# Designing a minibinder for a PIG-L family deacetylase

The target is a PIG-L family deacetylase, or possibly one domain of it: MSPSSLESMMGRRILLLSPHADDVAYSIGGIVARLSMRADLRLMTIFGYSGWALPQASCEKSADAISAEREREDRAYCARRWIDYDLLSCPDSFMMGYDKATELSLAATDDPRTEDVVNLIRNAVACRVPQVVLAPCGLGGHVDHQIVRIAADALHHIEVLYYEDVPYSSSLPLPELERQLAVQGLTPAMTADIEVVLESKCEDMWGYRSQTSASTISEMLLHAGRVGTGTARYAERLWRRLN

The starting design is a 67-residue minibinder: MSEVEEKIREIQKLVRKYVLEYGLDADEFEREMLELMEEVRRRLRSGEEDYEGARRKIEEFLERYIR

Backbone model:
Amino acid sequence: MSPSSLESMMGRRILLLSPHADDVAYSIGGIVARLSMRADLRLMTIFGYSGWALPQASCEKSADAISAEREREDRAYCARRWIDYDLLSCPDSFMMGYDKATELSLAATDDPRTEDVVNLIRNAVACRVPQVVLAPCGLGGHVDHQIVRIAADALHHIEVLYYEDVPYSSSLPLPELERQLAVQGLTPAMTADIEVVLESKCEDMWGYRSQTSASTISEMLLHAGRVGTGTARYAERLWRRLN
Amino acid sequence: MSEVEEKIREIQKLVRKYVLEYGLDADEFEREMLELMEEVRRRLRSGEEDYEGARRKIEEFLERYIR
């Protein structure tokens, strides 16, 4: 049965695809908090070779040092939430030398990394045999997120649910986000109430010290609030392909 | 995976089994379980405790929430 609620995901083997260190904690940290101890969670960070951090965290540091710090932040998050961790050292957009305009506008089908990432994710799924994959919807412009989305679209005979990327998807006006989801053939799978775990999600996000600022938290809160319902004031949404 | 990490994983499976079977979902339970598990991991990794001792601590804690 395709999942339609958090209860239907309990007890399952779930693979969480994180384009960069932090993306799962930012985008679906509430769902993760509600599933922790209740599902068999594995997180895979794809673009683990990175030179990007907040200015105060990146000063005078090599890409190797920054990548190591981001890995430590991911591992600490995964340890706190009882998540098994896999790291791929694919170079991110920053390591490709992309400026912000390229990062936001390059089509993933034109990116030289895409074929290799698709193959790596397919192999990981074959090895780990998850029952559910949670992947970024990739909307809002970041080519690295779109590459992971393309890889998730290529998975067959596996239930894949798509989360709304924070940041990126969260930066779109809500009607535009929903229009783009529909154009991509995605329909609602669930809306998860995260109000009861919202404080702990914020604490998890702050654990990514090289990445998280007050504006990061504010963007998450605004998005969770705007996708909430009358009974779930703060929510996270998952989507599925029509097929 | 090291022998210690396999023991930690087995304890996590035990907790998941109890949580699912008995519907354990209280905020107090989650906070206390996370704290206890951090202590258990530390003691297993340092050798201060063996698997049977760690398992007993976890089972005793879980049974408090079942009763």

The site comprises a target loop (M37, R38, A39), strand residues D40, R42 and D84, and the stretch leading up to D84, which includes W82. The binder faces it with helix 1, helix 2 and the loop between them. All structures and binding effects described here are computed, not measured.

Each candidate makes one or two swaps in the working design, the best sequence so far, and is compared with it. Swapped residues always belong to the binder.

## 1. V19→W + R41→I

V19, in helix 1, rests against target R38, while R41, in helix 2, only grazes target A79 and W82. Scoring the pair suggests much poorer binding, and no reliable bound structure emerges. Tryptophan may be too bulky beside target R38, although either swap could be responsible.

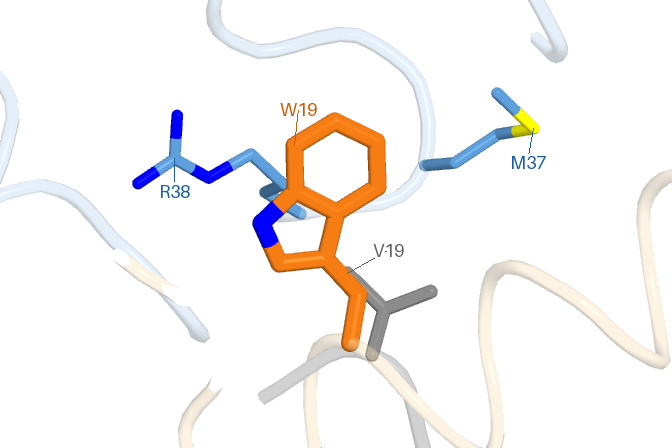
V19→W near target M37 and R38, with the old side chain gray, the new one orange and target residues blue. These views use one predicted model apiece and draw its polar contacts as dashes; only those that persist from model to model count as bonds in the text.

## 2. V15→I + R16→W

In helix 1, V15 contacts target W82, and R16 lies along target residues M37 through D40. The model suggests that these swaps leave affinity far lower than before, with no dependable placement of the binder. A rigid indole may be a poor substitute for a flexible, positive chain near target D40, but the larger residue at 15 could also contribute.

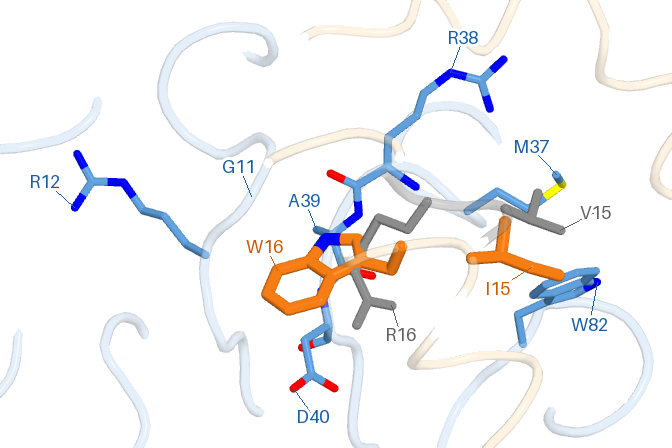
V15→I + R16→W, shown with target residues including M37, R38, D40 and W82.

## 3. R16→E + E30→R

This candidate reverses two charges: R16, near target D40, and E30, which forms a salt bridge from helix 2 to target R38. When both swaps enter the working design, predicted binding is greatly weakened and the pose becomes uncertain. Each new side chain would face a like charge, so repulsion is a plausible cause.

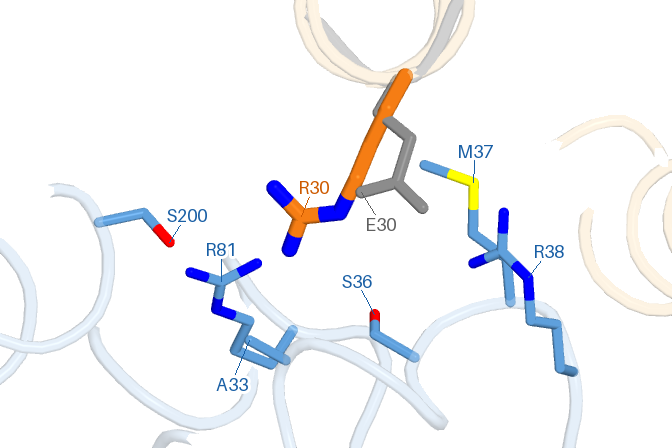
E30→R laid onto the earlier design's pose, near target M37, R38 and R81.

## 4. R9→A + V15→Y

R9, in helix 1, pairs with target D84 but also sits near the positive target R42. V15 touches target W82. In the model, the combination seems to diminish affinity sharply, leaving no convincing complex. Tyrosine may crowd the tryptophan, and alanine gives up the salt bridge; the two effects cannot be separated.

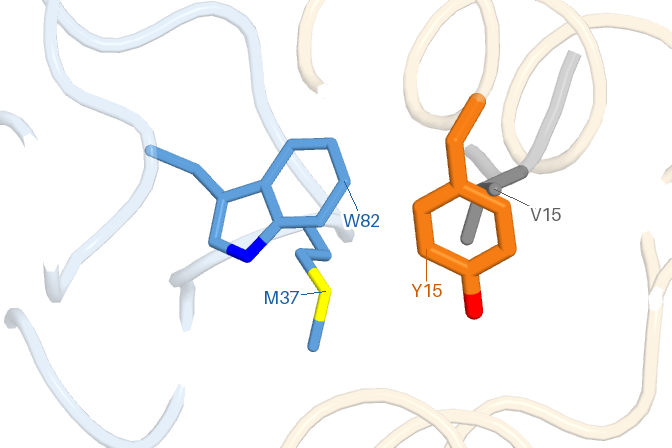
V15→Y beside target M37 and W82.

## 5. M37→K

Binder M37, in helix 2, lies against target W82. Scoring this swap suggests poorer binding.

The lysine still touches target W82 and forms a hydrogen bond to the backbone of target A79, but the binder shifts. Binder D27 gains a salt bridge to target R38, while V19 and L24 lose their hold on that arginine, and L34 moves from target W82 to R80. The new polar contacts apparently do not repay the loss of the original fit.

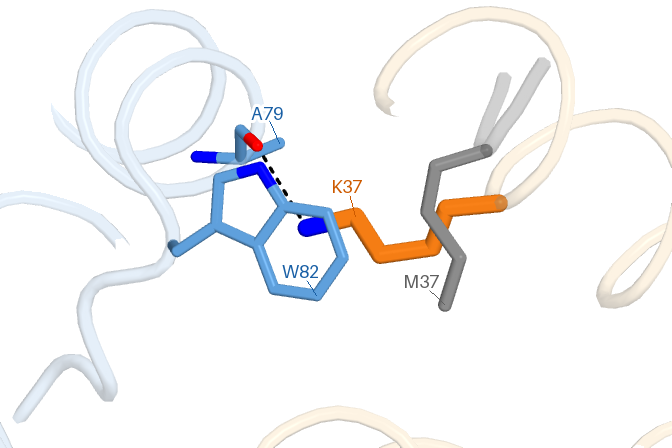
Binder M37→K beside target A79 and W82.

## 6. F29→T

F29, in helix 2, makes only glancing contact with target M37. The model suggests that threonine leaves affinity far lower, and it finds no trustworthy pose. So slight a contact does not explain the result. The phenylalanine may instead support the binder's own fold.

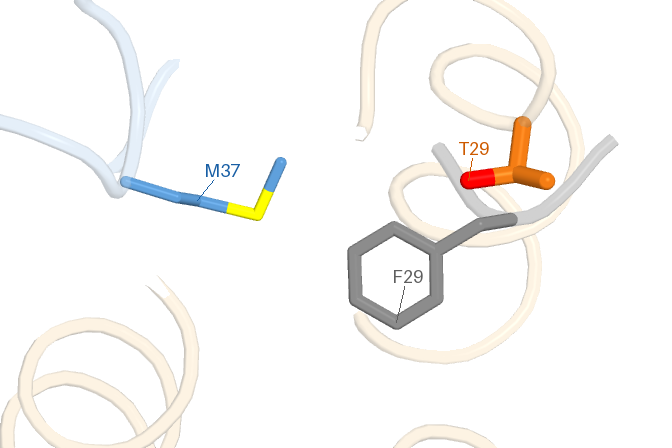
F29→T near target M37.

## 7. Q12→N

Q12, in helix 1, leans on target W82. When asparagine is introduced, predicted binding falls steeply and the binder has no well-defined position. The amide remains but the chain is one carbon shorter, which suggests that reach matters here.

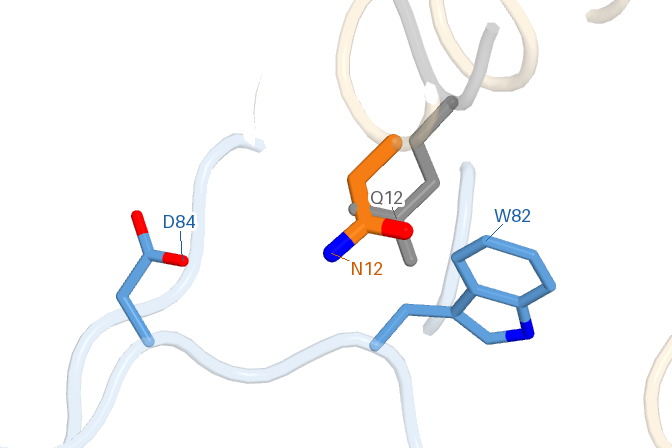
Q12→N near target W82 and D84.

## 8. L34→N

L34, in helix 2, makes a nonpolar contact with target W82. The swap seems to enhance computed affinity.

Asparagine replaces that contact with a hydrogen bond to the same residue. Tryptophan is largely hydrophobic, but it also offers polar partners such as its ring NH, and a well-placed amide probably takes advantage of this character. The working design now carries N34.

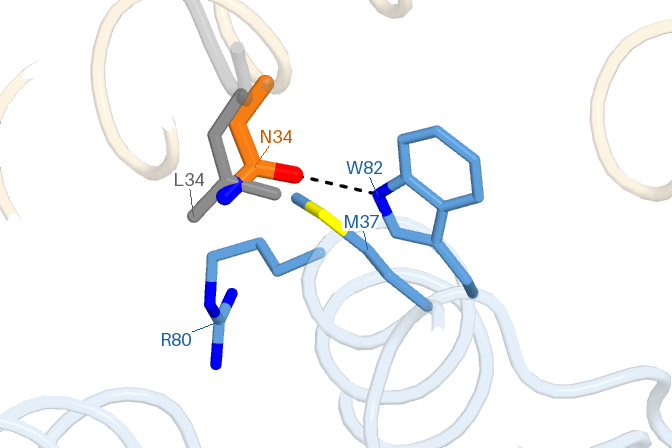
L34→N with target M37, R80 and W82.

## 9. V19→D + E30→K

Both positions address target R38, V19 by packing and E30 through a salt bridge. Scoring the pair suggests much poorer binding, without a credible bound structure. Lysine would put a positive charge beside the arginine. Aspartate might appear complementary, but it removes a nonpolar contact and is unfavorable in a helix.

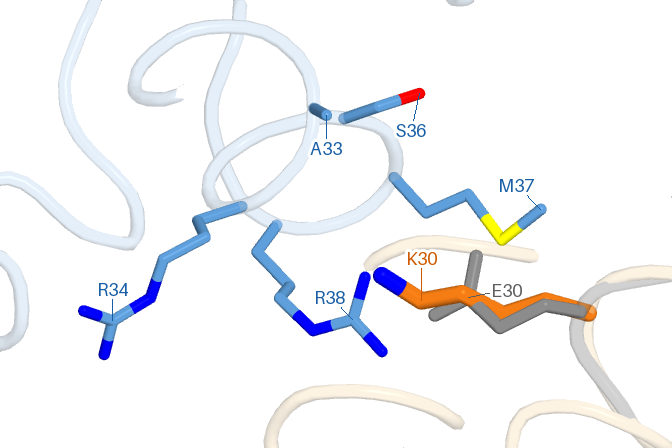
E30→K laid onto the earlier design's pose, near target R34, M37 and R38.

## 10. R9→F + D25→P

R9 pairs with target D84 close to target R42, and D25, in the binder's loop, just brushes target R38. The model suggests that these swaps leave affinity far lower, and the complex is no longer placed reliably. Phenylalanine may fit badly between charged residues, or proline may distort the loop beside binder L24, whose backbone bonds to target R38.

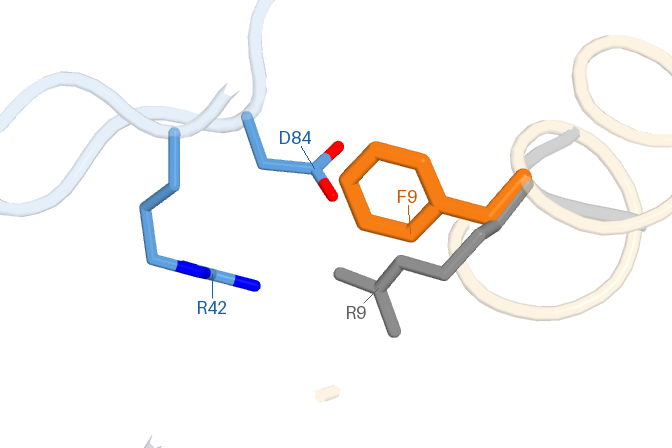
R9→F laid onto the earlier design's pose, beside target R42 and D84.

## 11. Q12→R + R45→E

Q12 contacts target W82, whereas R45, in helix 2, has no lasting contact with the target. When both swaps are introduced, binding is predicted to improve.

Binder R12 keeps the tryptophan contact and adds a salt bridge to target D84, although binder R41 loses a hydrogen bond to the backbone of target A79. E45 remains clear of the target. Arginine's length and charge offer the likeliest explanation, but neither swap is tested alone. Both are carried forward.

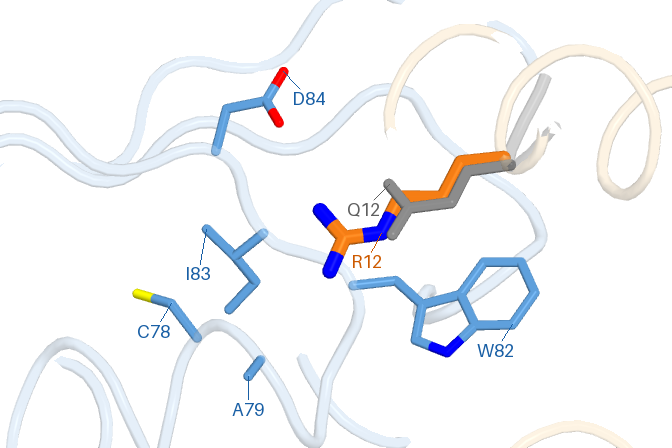
Q12→R with target W82, I83 and D84.

## 12. A26→S + M33→A

A26, in the binder's loop, has no persistent target contact. M33, in helix 2, touches target M37 and W82. Together, the swaps seem to raise modelled affinity.

A33 retains both contacts despite its size, and S26 makes none. Binder R12 gains a hydrogen bond to the backbone of target I83. The smaller residue may let the surfaces settle together, though serine could also help through the loop. Both swaps join the working design.

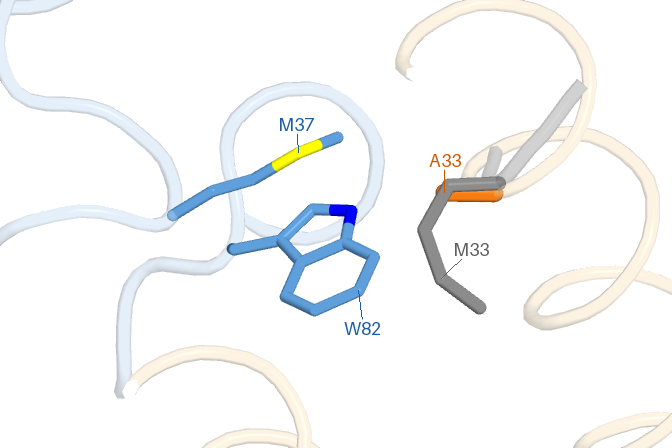
M33→A beside target M37 and W82.

## 13. R12→V + A33→G

Binder R12 now engages target W82, I83 and D84, and A33 meets target M37 and W82. Scoring these swaps suggests much poorer binding, and no clear pose survives. Valine cannot make arginine's polar side-chain contacts, while glycine removes the remaining methyl group and tends to loosen helices. Either could account for the loss.

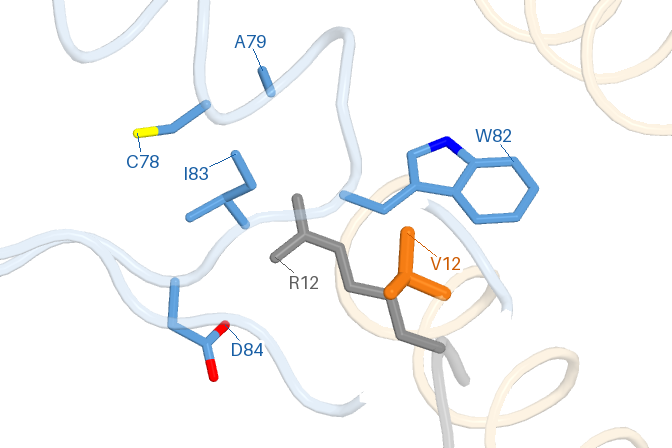
Binder R12→V near target W82, I83 and D84.

## 14. L20→Q

L20, in helix 1, sits against target R38. The model suggests that glutamine leaves affinity far lower than before.

Q20 only skims target M10, G11 and R38, and binder R16 also loses contact with target R38. Leucine probably covers the nonpolar stem of that arginine in a way the amide cannot.

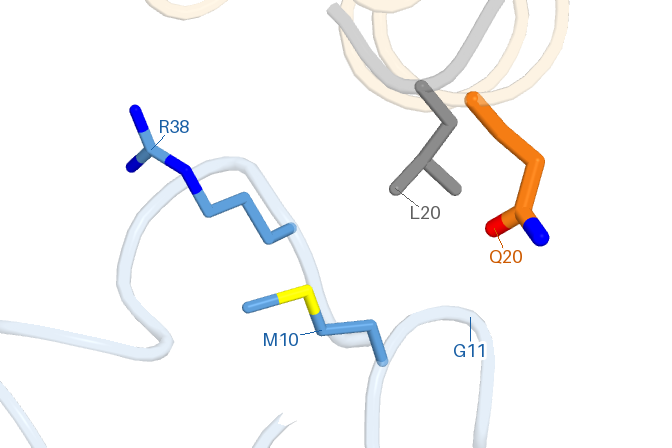
L20→Q with target M10, G11 and R38.

## 15. R12→H + E30→S

Binder R12 spans target W82 through D84, while E30 touches target M37 and pairs with target R38. When both are swapped, predicted binding is essentially unchanged.

H12 keeps the contact with target W82 and forms a hydrogen bond to D84. S30 hardly reaches the target. Binder R41 gains contact with target A79, and A33 loses target M37. Neither salt bridge appears indispensable, at least in this combination. The working design stays as it is.

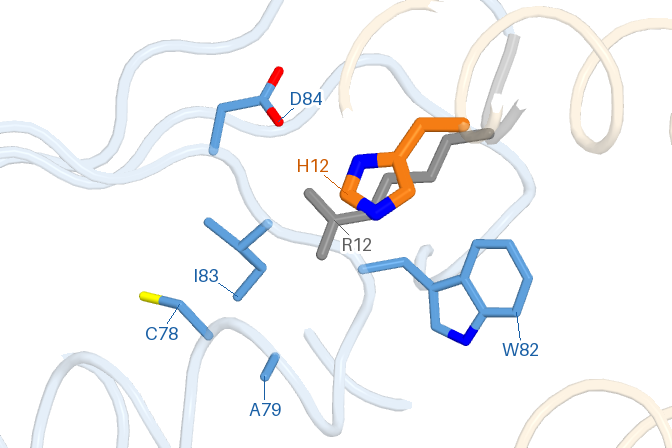
Binder R12→H with target W82, I83 and D84.

## 16. R9→V

In the working design, R9 rests on target D84 near target R42, but no longer forms a salt bridge. Valine seems to leave computed affinity intact.

V9 still touches target D84 and removes the like-charge pairing, while binder F29 takes over from A33 in contacting target M37. Charge at position 9 therefore looks dispensable here. The swap is not kept.

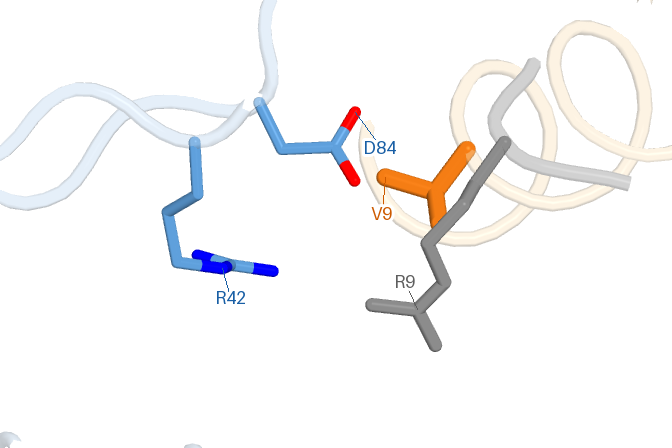
R9→V beside target R42 and D84.

## What this target wants from a binder

The best design is candidate 12, which carries Q12→R + A26→S + M33→A + L34→N + R45→E: MSEVEEKIREIRKLVRKYVLEYGLDSDEFEREANELMEEVRRRLESGEEDYEGARRKIEEFLERYIR

It is predicted to bind far better than the starting design, and its interface is modelled with confidence.

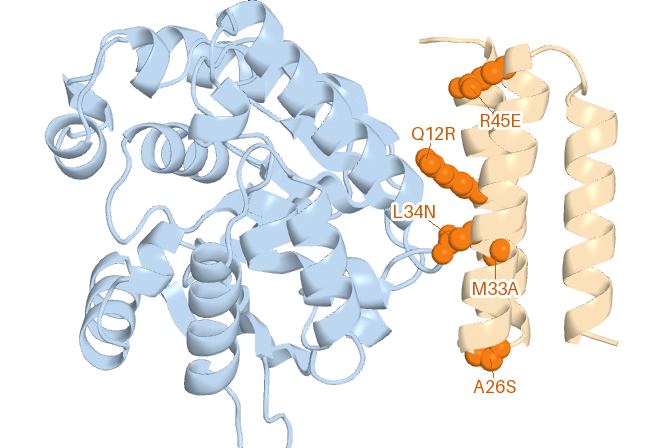
The final complex, with the target pale blue, the binder pale orange and side chains that differ from the start as orange spheres.

Around target W82, the predictions favor nonpolar contact from binder V15, A33 and M37, with a hydrogen bond from N34. Position 12 appears to need a side chain that spans target W82 and D84 and can bond to the latter. Arginine does this, and histidine is tolerated alongside S30.

Around target R38, the predictions favor nonpolar V19 and L20 and a loop that preserves the backbone hydrogen bond from L24. Binder R16 lies along this segment and forms a salt bridge with target D40 in the final complex. E30 complements target R38, though a neutral residue can serve. Position 9 accepts arginine or valine.

The single swaps argue against asparagine at 12, glutamine at 20, threonine at 29 and lysine at 37. Less certainly, because the evidence comes from pairs, the predictions disfavor bulky rings at 9, 15, 16 and 19, acids at 16 and 19, positive charge at 30, valine at 12, proline at 25 and glycine at 33.